# Reading a minibinder interface on a Mycetocola N-acetyltransferase

The target, an N-acetyltransferase family protein from Mycetocola, has this sequence: MISLRPVRAEDAPGIAAIYDHYVATTTITFDEVPRPVADWEARIARADAAGLPFLVAVETDTNAVLGYAVANPWSDKSAFRYTVEHSIYLDPAAAGQGLGSLLLGALLDASAAAGLRQMIAVITDEGTEASLALHRRFGFTDAGALARVGYKFDRWVGVRFFQREIPQPGA

The starting design is an 80-residue minibinder: SEEEKKKRRLEMLLWLIEKLENEELDEKEMIATLAAFMWFIEKSIKDEKEREEAKKFFRNNLSEKKKEFFDKFMEIYKKQ

The two are predicted to dock like this:
């Protein structure tokens, strides 16, 4: 059975394992080096301190992490305080179970409850049709593109920006 | 102020209740809404007694069908 909950520090190894797969094998992240588990522990603590949502999808019998979603600050400048960029990653073995929709929906709702107003998705411009379709279904709209800004696996990769106003109570 | 914080908290709880009451939600969408609720109360309410009051308030404002789902979700959540 699959459920969702706030992240805990002990989820860091499972999160790291998921993320590191994409680091090694894809361009959906521009990271090229695995992140240590301690780096994820620190990221969990920072999100908690900032009051920003960080959620995991788990297999309820084993508590295995099947995916995660986090809202990160768009930028350090105070004028951006209501704007977040999401990061959503799924265990490849859990693909095709609607976990992307589950995590994005929960992240949007938690972000709304946190008083956040804008969510940005930064999506690489290759092999991402499913991600684009998901974001359009959730009301994100095209907010621009930058060609050839990342260099990984001996090739140039661009990014596309998608943006959604986060629904507010009374809207 | 403390009064303003409590008003905003109530507003958010009522908003999440309304979202969960939508009869068109499937099971995954209900899970997503409840996960956001749990995240919100854990971040916004530090006192354990107040958290339990918020859970009771949320539950008591649900239709019977959604109360049953809430109770199942909470049972699983407690075991995590």
């Amino acid at each position: 059975m699959i459920s969702l909950r706030p992240v805990r520090a002990e989820d860091a190894p499972g999160i790291a394992a998921i993320y590191d797969h994409y680091v090694a094998t894809t361009t959906i992240t521009f990271d090229e080096v695995p992140r240590p588990v301690a780096d994820w522990e620190a990221r969990i603590a920072r999100a908690d301190a900032a009051g920003l949502p960080f959620l995991v999808a788990v297999e309820t019998d084993t508590n295995a992490v099947l995916g995660y979603a986090v809202a990160n600050p768009w930028s350090d400048k105070s004028a951006f305080r209501y704007t977040v960029e999401h990061s959503i990653y799924l265990d490849p073995a859990a693909a095709g179970q609607g976990l992307g929709s589950l995590l994005l929906g929960a992240l949007l709702d938690a972000s709304a409850a946190a008083g956040l107003r804008q969510m940005i998705a930064v999506i690489t411009d290759e092999g991402t049709e499913a991600s684009l379709a998901l974001h359009r279904r959730f009301g994100f709209t095209d907010a621009g593109a930058l060609a050839r800004v990342g260099y990984k696996f001996d090739r140039w990769v661009g990014v596309r920006f998608f943006q959604r106003e986060i629904p507010q109570p009374g809207a | 102020s403390e009064e303003e914080k409590k008003k905003r908290r109530l507003e958010m709880l009522l908003w999440l209740i309304e979202k969960l009451e939508n009869e068109e939600l499937d099971e995954k969408e209900m899970i997503a809404t409840l996960a956001a609720f749990m995240w919100f109360i854990e971040k916004s309410i530090k006192d354990e007694k107040e958290r339990e009051e918020a859970k009771k308030f949320f539950r008591n404002n649900l239709s019977e069908k959604k109360k049953e789902f809430f109770d199942k979700f909470m049972e699983i959540y407690k075991k995590q």

The site on the target combines strand residues such as L4, R5, P6 and L55, a loop around P53, and a helix displaying L102, A106, D109, A110, A113 and A114. Target P169 lies at one edge. The binder's helix 2 covers the middle, helix 1 meets the target helix and P169, and helix 4 lies near the target's N-terminus.

All structures and binding effects here, however plausible, are computed predictions rather than measurements. Each candidate is made from the reference, the best design so far, and compared with it. Changes always refer to the binder.

## Helices 1 and 2 along the target helix

We begin with W15F, in helix 1, where the tryptophan rests against target A112 and P169. The predicted outcome, relative to the starting design, is a loss. Phenylalanine keeps both partners and adds target Q168, while binder T33 gains a hydrogen bond to target D109 and binder E11 leaves P169. These contacts offer no clear explanation.

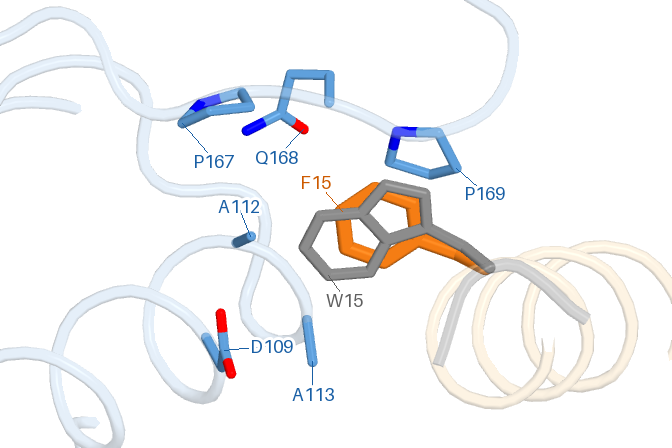
W15F near target A112, Q168 and P169, with the old side chain in gray, the new one in orange and target residues in blue. Dashes in these pictures mark polar contacts in a single prediction; a bond that most other predictions lack is treated as absent in the text.

The next candidate is E11P/A35V. Binder E11, in helix 1, touches target P169, and A35, in helix 2, touches target L4. With this pair, affinity will probably decrease. Proline hardly reaches P169. Valine adds target L55 and A106, but binder I31 loses target L4 and binder W39 loses L55. A branched side chain may crowd its neighbours, and proline may disturb the helix; we cannot separate the two.

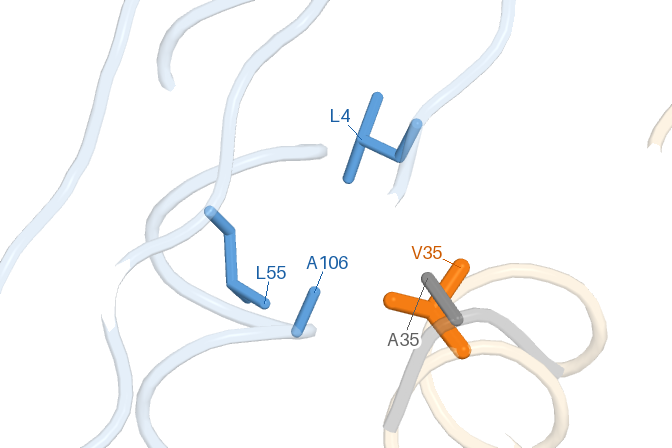
A35V with target L4, L55 and A106.

L16F changes a helix 1 leucine that has no stable contact with the target. This candidate likely ranks above the reference as a binder. The new ring lies against target A113, while binder W15 gains target D109 and binder R8 hydrogen-bonds to the backbone of target A112. Alanine leaves a helix surface open, and a large nonpolar ring plausibly covers it well. L16F is carried forward.

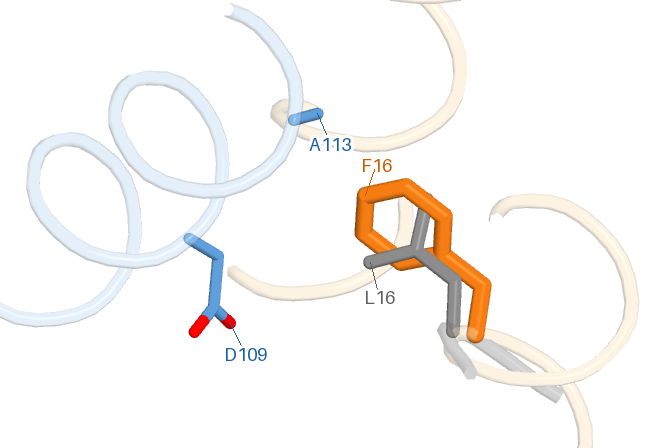
L16F with target D109 and A113.

Now consider M12I/S44L. Binder M12, in helix 1, contacts target A113 and P169, whereas S44, in helix 2, has no lasting partner. Under these changes, predicted affinity moves upward. Isoleucine retains only A113, leucine reaches target A114, and binder Y77 gains a backbone hydrogen bond to target R8. Wider nonpolar coverage of the alanines is a reasonable explanation, though neither change is tested alone. The reference now carries M12I/L16F/S44L.

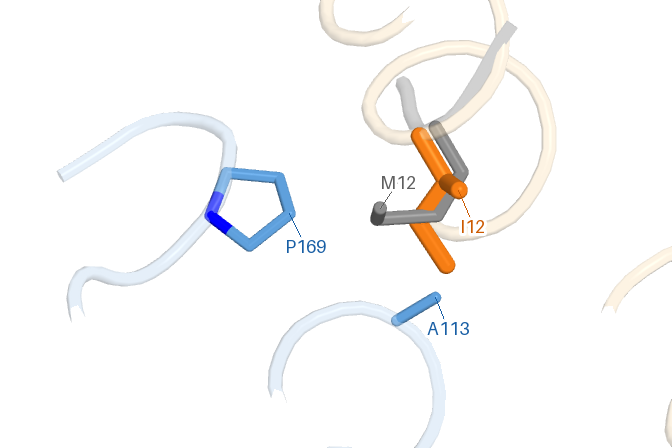
M12I with target A113 and P169.

## The strand surface and the interface margins

In E11K/A35M, binder E11 only grazes target P169 beforehand, and A35 sits against target L4. With the reference as the baseline, the pair sharply lowers predicted affinity. Lysine remains marginal, while methionine spreads over target L4, R5, P6, L55 and A106, and binder I31 loses target S3 and L4. The long side chain may wedge helix 2 out of place, although the charge reversal could also contribute. Touching more residues need not mean fitting better.

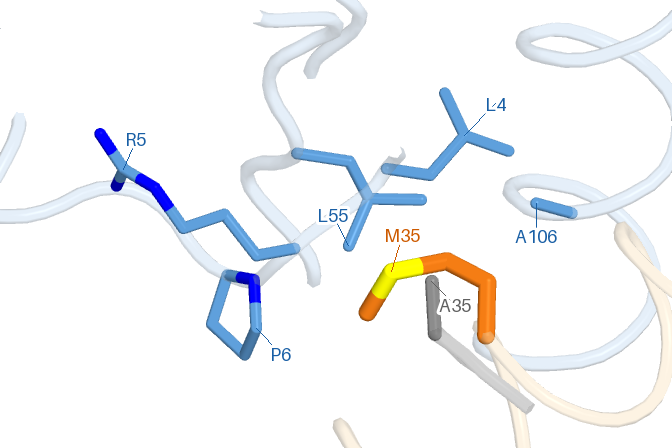
A35M with target L4, R5, P6, L55 and A106.

R8K/Q80M alters both ends of the binder. Its R8 brushes the target around A112 and P169. Its Q80 lies against and hydrogen-bonds to target R5, and also makes a backbone hydrogen bond with target R8. The computed outcome is a wash, so the reference stays. Lysine finds no steady partner. Methionine gives up the bond to R5, but keeps the backbone bond and touches target S3, R5 and T60. Added packing may offset the lost polar contact.

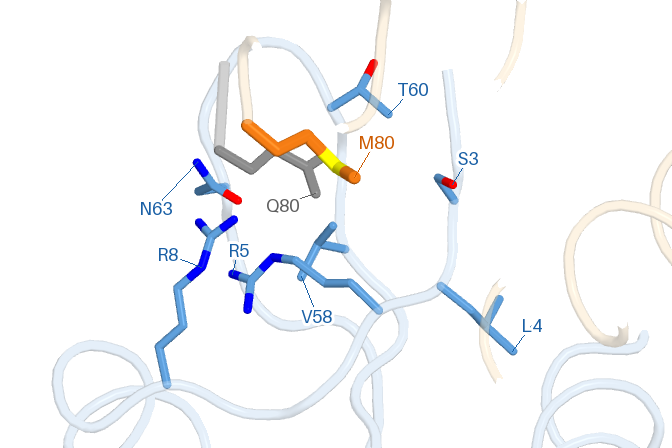
Q80M with target S3, R5, R8 and T60.

## Around target D109 and A113

A36S/F40Y adds two hydroxyl groups to helix 2, where A36 meets target A106, D109 and A110, and F40 meets target A113. Affinity will probably stay put. Serine hydrogen-bonds to the backbone of A106 and still touches D109 and A110, while tyrosine stays on A113. One position remains small and the other aromatic, which presumably preserves the fit. Neither change is kept.

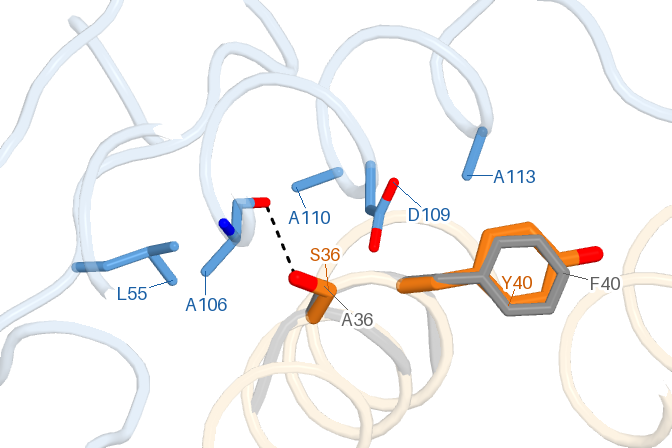
A36S/F40Y with target A106, D109, A110 and A113.

W15F/T33N revisits the binder's tryptophan, which now contacts target D109, A112 and P169, and changes a helix 2 threonine that scarcely touches D109. This candidate likely ranks alongside the reference, which is retained. Phenylalanine keeps all three partners, asparagine has none, and binder F16 gains D109. W15F alone was a predicted loss in the starting design, so its cost may depend on its neighbours, F16 perhaps among them.

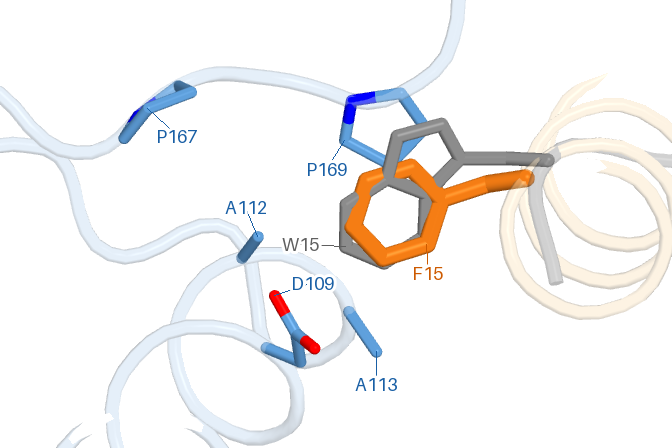
W15F with target D109, A112 and P169.

In K19Q/F40L, the helix 1 lysine being replaced forms a salt bridge with target D109, and the helix 2 phenylalanine covers target A113. Modelled affinity moves downward. Both new side chains barely reach those partners, and binder K43 loses its packing against target D48. Glutamine cannot supply the complementary charge and leucine offers less surface, so either could be responsible.

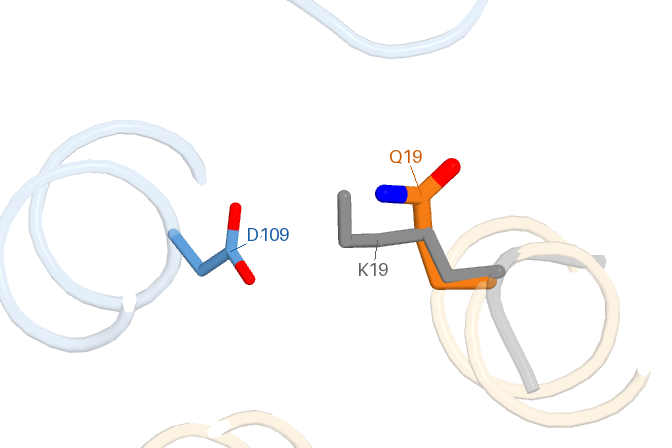
K19Q with target D109.

## Helix 2 near target P6, D48 and P53

E42R reverses the charge of a binder residue that only skims target P6. Against the reference, it lowers predicted affinity. Arginine makes no steady target contact. Binder M38 gains P6, but in helix 4, Y77 loses P6 and I76 loses target M1. The effect may be indirect, with the glutamate helping to position the binder's own helices.

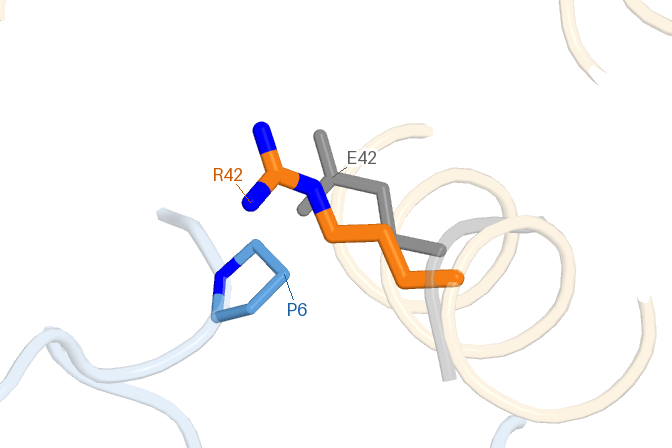
E42R with target P6.

K43H replaces the binder lysine that forms a salt bridge with target D48. The expected outcome is neither gain nor loss, and the reference stands. Histidine still lies against D48 and now hydrogen-bonds to it. A polar partner seems sufficient here, even without a full positive charge.

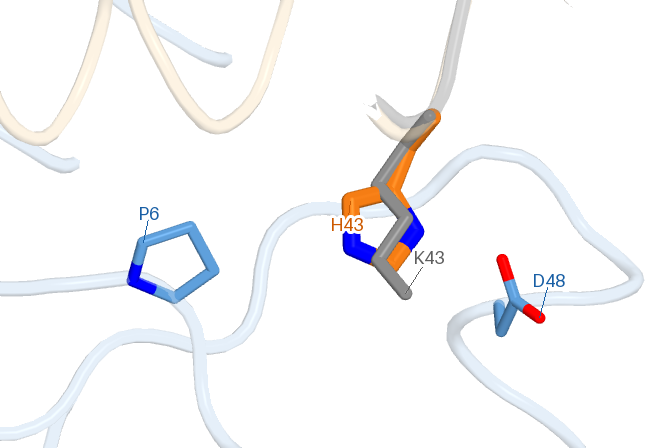
K43H with target P6 and D48.

W39F shrinks the binder's most widely connected side chain, which touches target P6, G51, L52, P53, L55, A110 and A114. Affinity will probably hold steady. Phenylalanine keeps G51, L52, P53 and A110, while binder M38 picks up P6 and binder L44 picks up target A113. The smaller ring appears to fill the essential part of this hollow, with neighbours perhaps compensating. The reference keeps tryptophan.

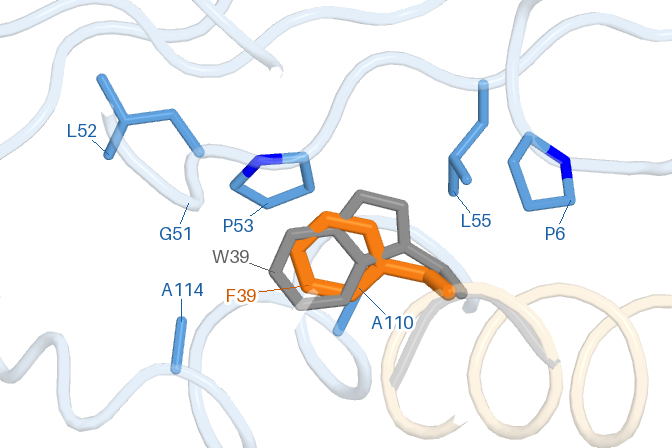
W39F with target P6, G51, L52, P53, L55, A110 and A114.

## The start of helix 2 and target L102

K28P/E29R changes adjacent binder residues: K28 leans on target L102, and E29 barely meets it. The candidate likely ranks level with the reference and is not adopted. Proline maintains the L102 contact, and arginine is as peripheral as glutamate. Proline is often tolerated at the start of a helix, and charge seems to matter little here.

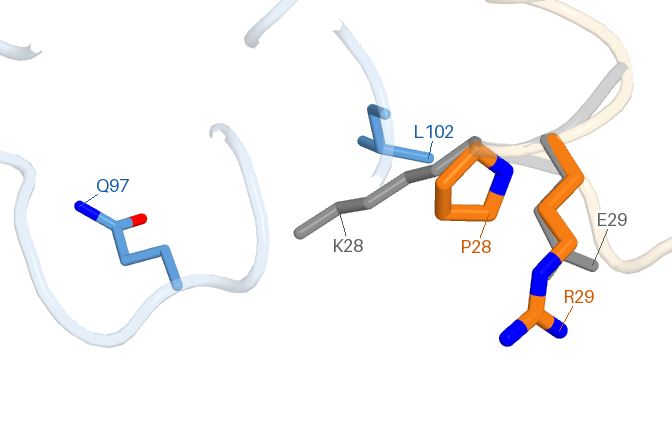
K28P/E29R with target Q97 and L102.

K28L puts a nonpolar side chain in place of that same lysine on target L102. Predicted affinity does not move appreciably, so the lysine stays. Leucine touches both L102 and target I2. Since lysine, proline and leucine all reach L102, this edge probably asks only for a little hydrocarbon surface.

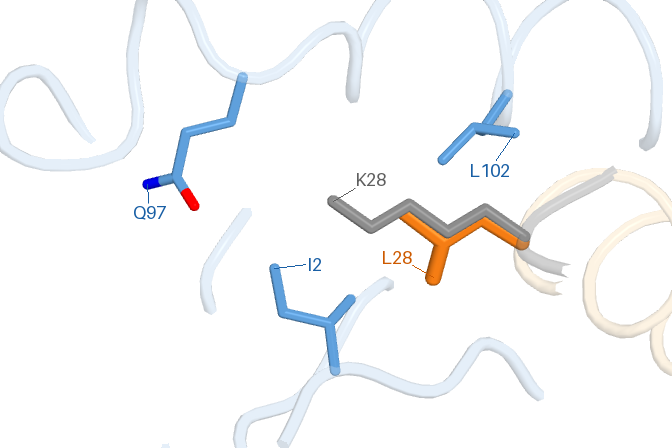
K28L with target I2, Q97 and L102.

## The face of helix 2 and the helix 4 contact

A35G/F40N trims the binder's alanine on target L4 and its ring on target A113. Relative to the reference, the pair reduces computed affinity. Glycine hardly touches the strands. Asparagine contacts target A110 and A113 and hydrogen-bonds to the A110 backbone, but binder L44 loses target A114. The new bond probably cannot repay the lost nonpolar packing, and glycine may also loosen the helix.

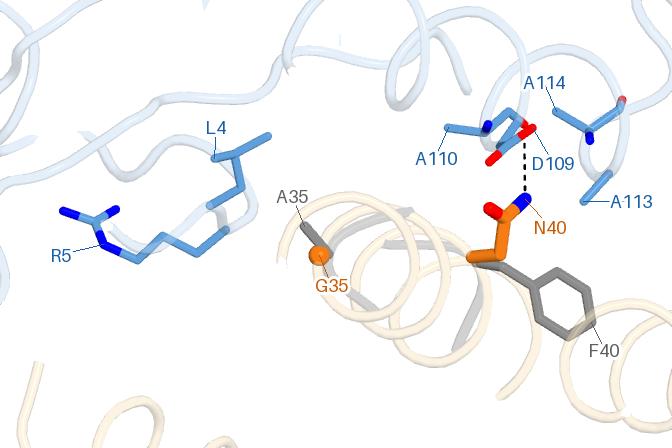
A35G/F40N with target L4, A110, A113 and A114.

E42Y/Y77Q pairs the binder glutamate near target P6 with the helix 4 tyrosine, which covers target R5 and P6 and makes a backbone hydrogen bond to target R8. The predicted outcome is a loss. Y42 finds no stable partner, and Q77 only brushes the target's N-terminal stretch, without that bond. Losing the ring at 77 is a plausible cause, but E42R also fared worse, so removing the glutamate may contribute.

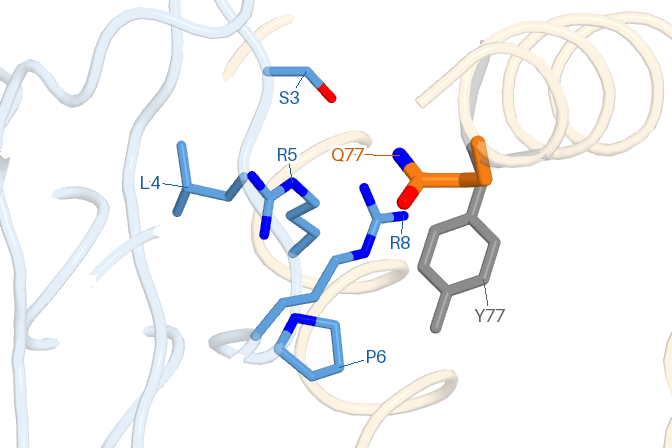
Y77Q with target S3, L4, R5, P6 and R8.

R8N/A36V changes the binder arginine that grazes the target near P169 and the alanine facing target A106, D109 and A110. Affinity will probably fall. Asparagine has no steady contact. Valine keeps all three partners, yet packing is lost between binder F16 and target A113, binder K19 and target D109, and binder I31 and target L4. Since the candidate with serine at 36 held level, valine's bulk may be pushing the surfaces apart, though R8N could share the blame.

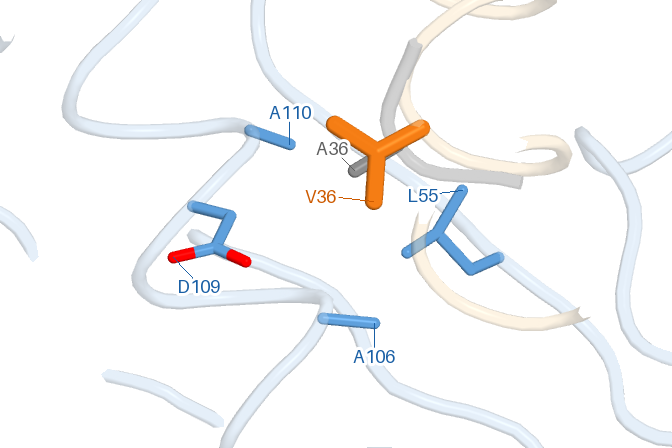
A36V with target A106, D109 and A110.

## What this target asks of a binder

The best design overall carries M12I/L16F/S44L and is predicted to bind better than the start, with a confidently modelled interface.

Its sequence is: SEEEKKKRRLEILLWFIEKLENEELDEKEMIATLAAFMWFIEKLIKDEKEREEAKKFFRNNLSEKKKEFFDKFMEIYKKQ

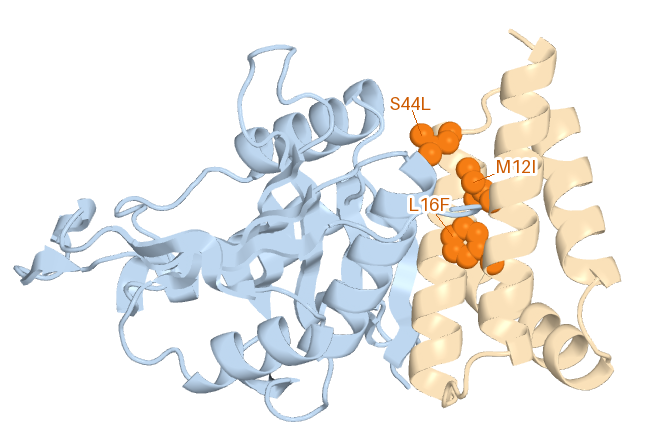
The final complex, with the target in pale blue, the binder in pale orange and side chains that differ from the start as orange spheres.

The predictions favor nonpolar coverage of target A113 and A114, supplied by binder I12, F16, F40 and L44. They favor aromatic rings at binder positions 15, 39 and 40, with tryptophan the safer choice at 15, and keeping Y77 over target R5 and P6. Where helix 2 approaches closely, they favor small residues: alanine at 35, and alanine or serine at 36. Much of this evidence comes from paired changes.

Among the binder's polar residues, the predictions favor K19 opposite target D109, lysine or histidine at 43 opposite target D48, and retaining E42. Binder positions 28, 29 and 80 appear permissive. What they suggest avoiding is bulk at 35 or 36, glycine at 35, and giving up the rings at 40 and 77, even when the replacement offers extra contacts or a new hydrogen bond.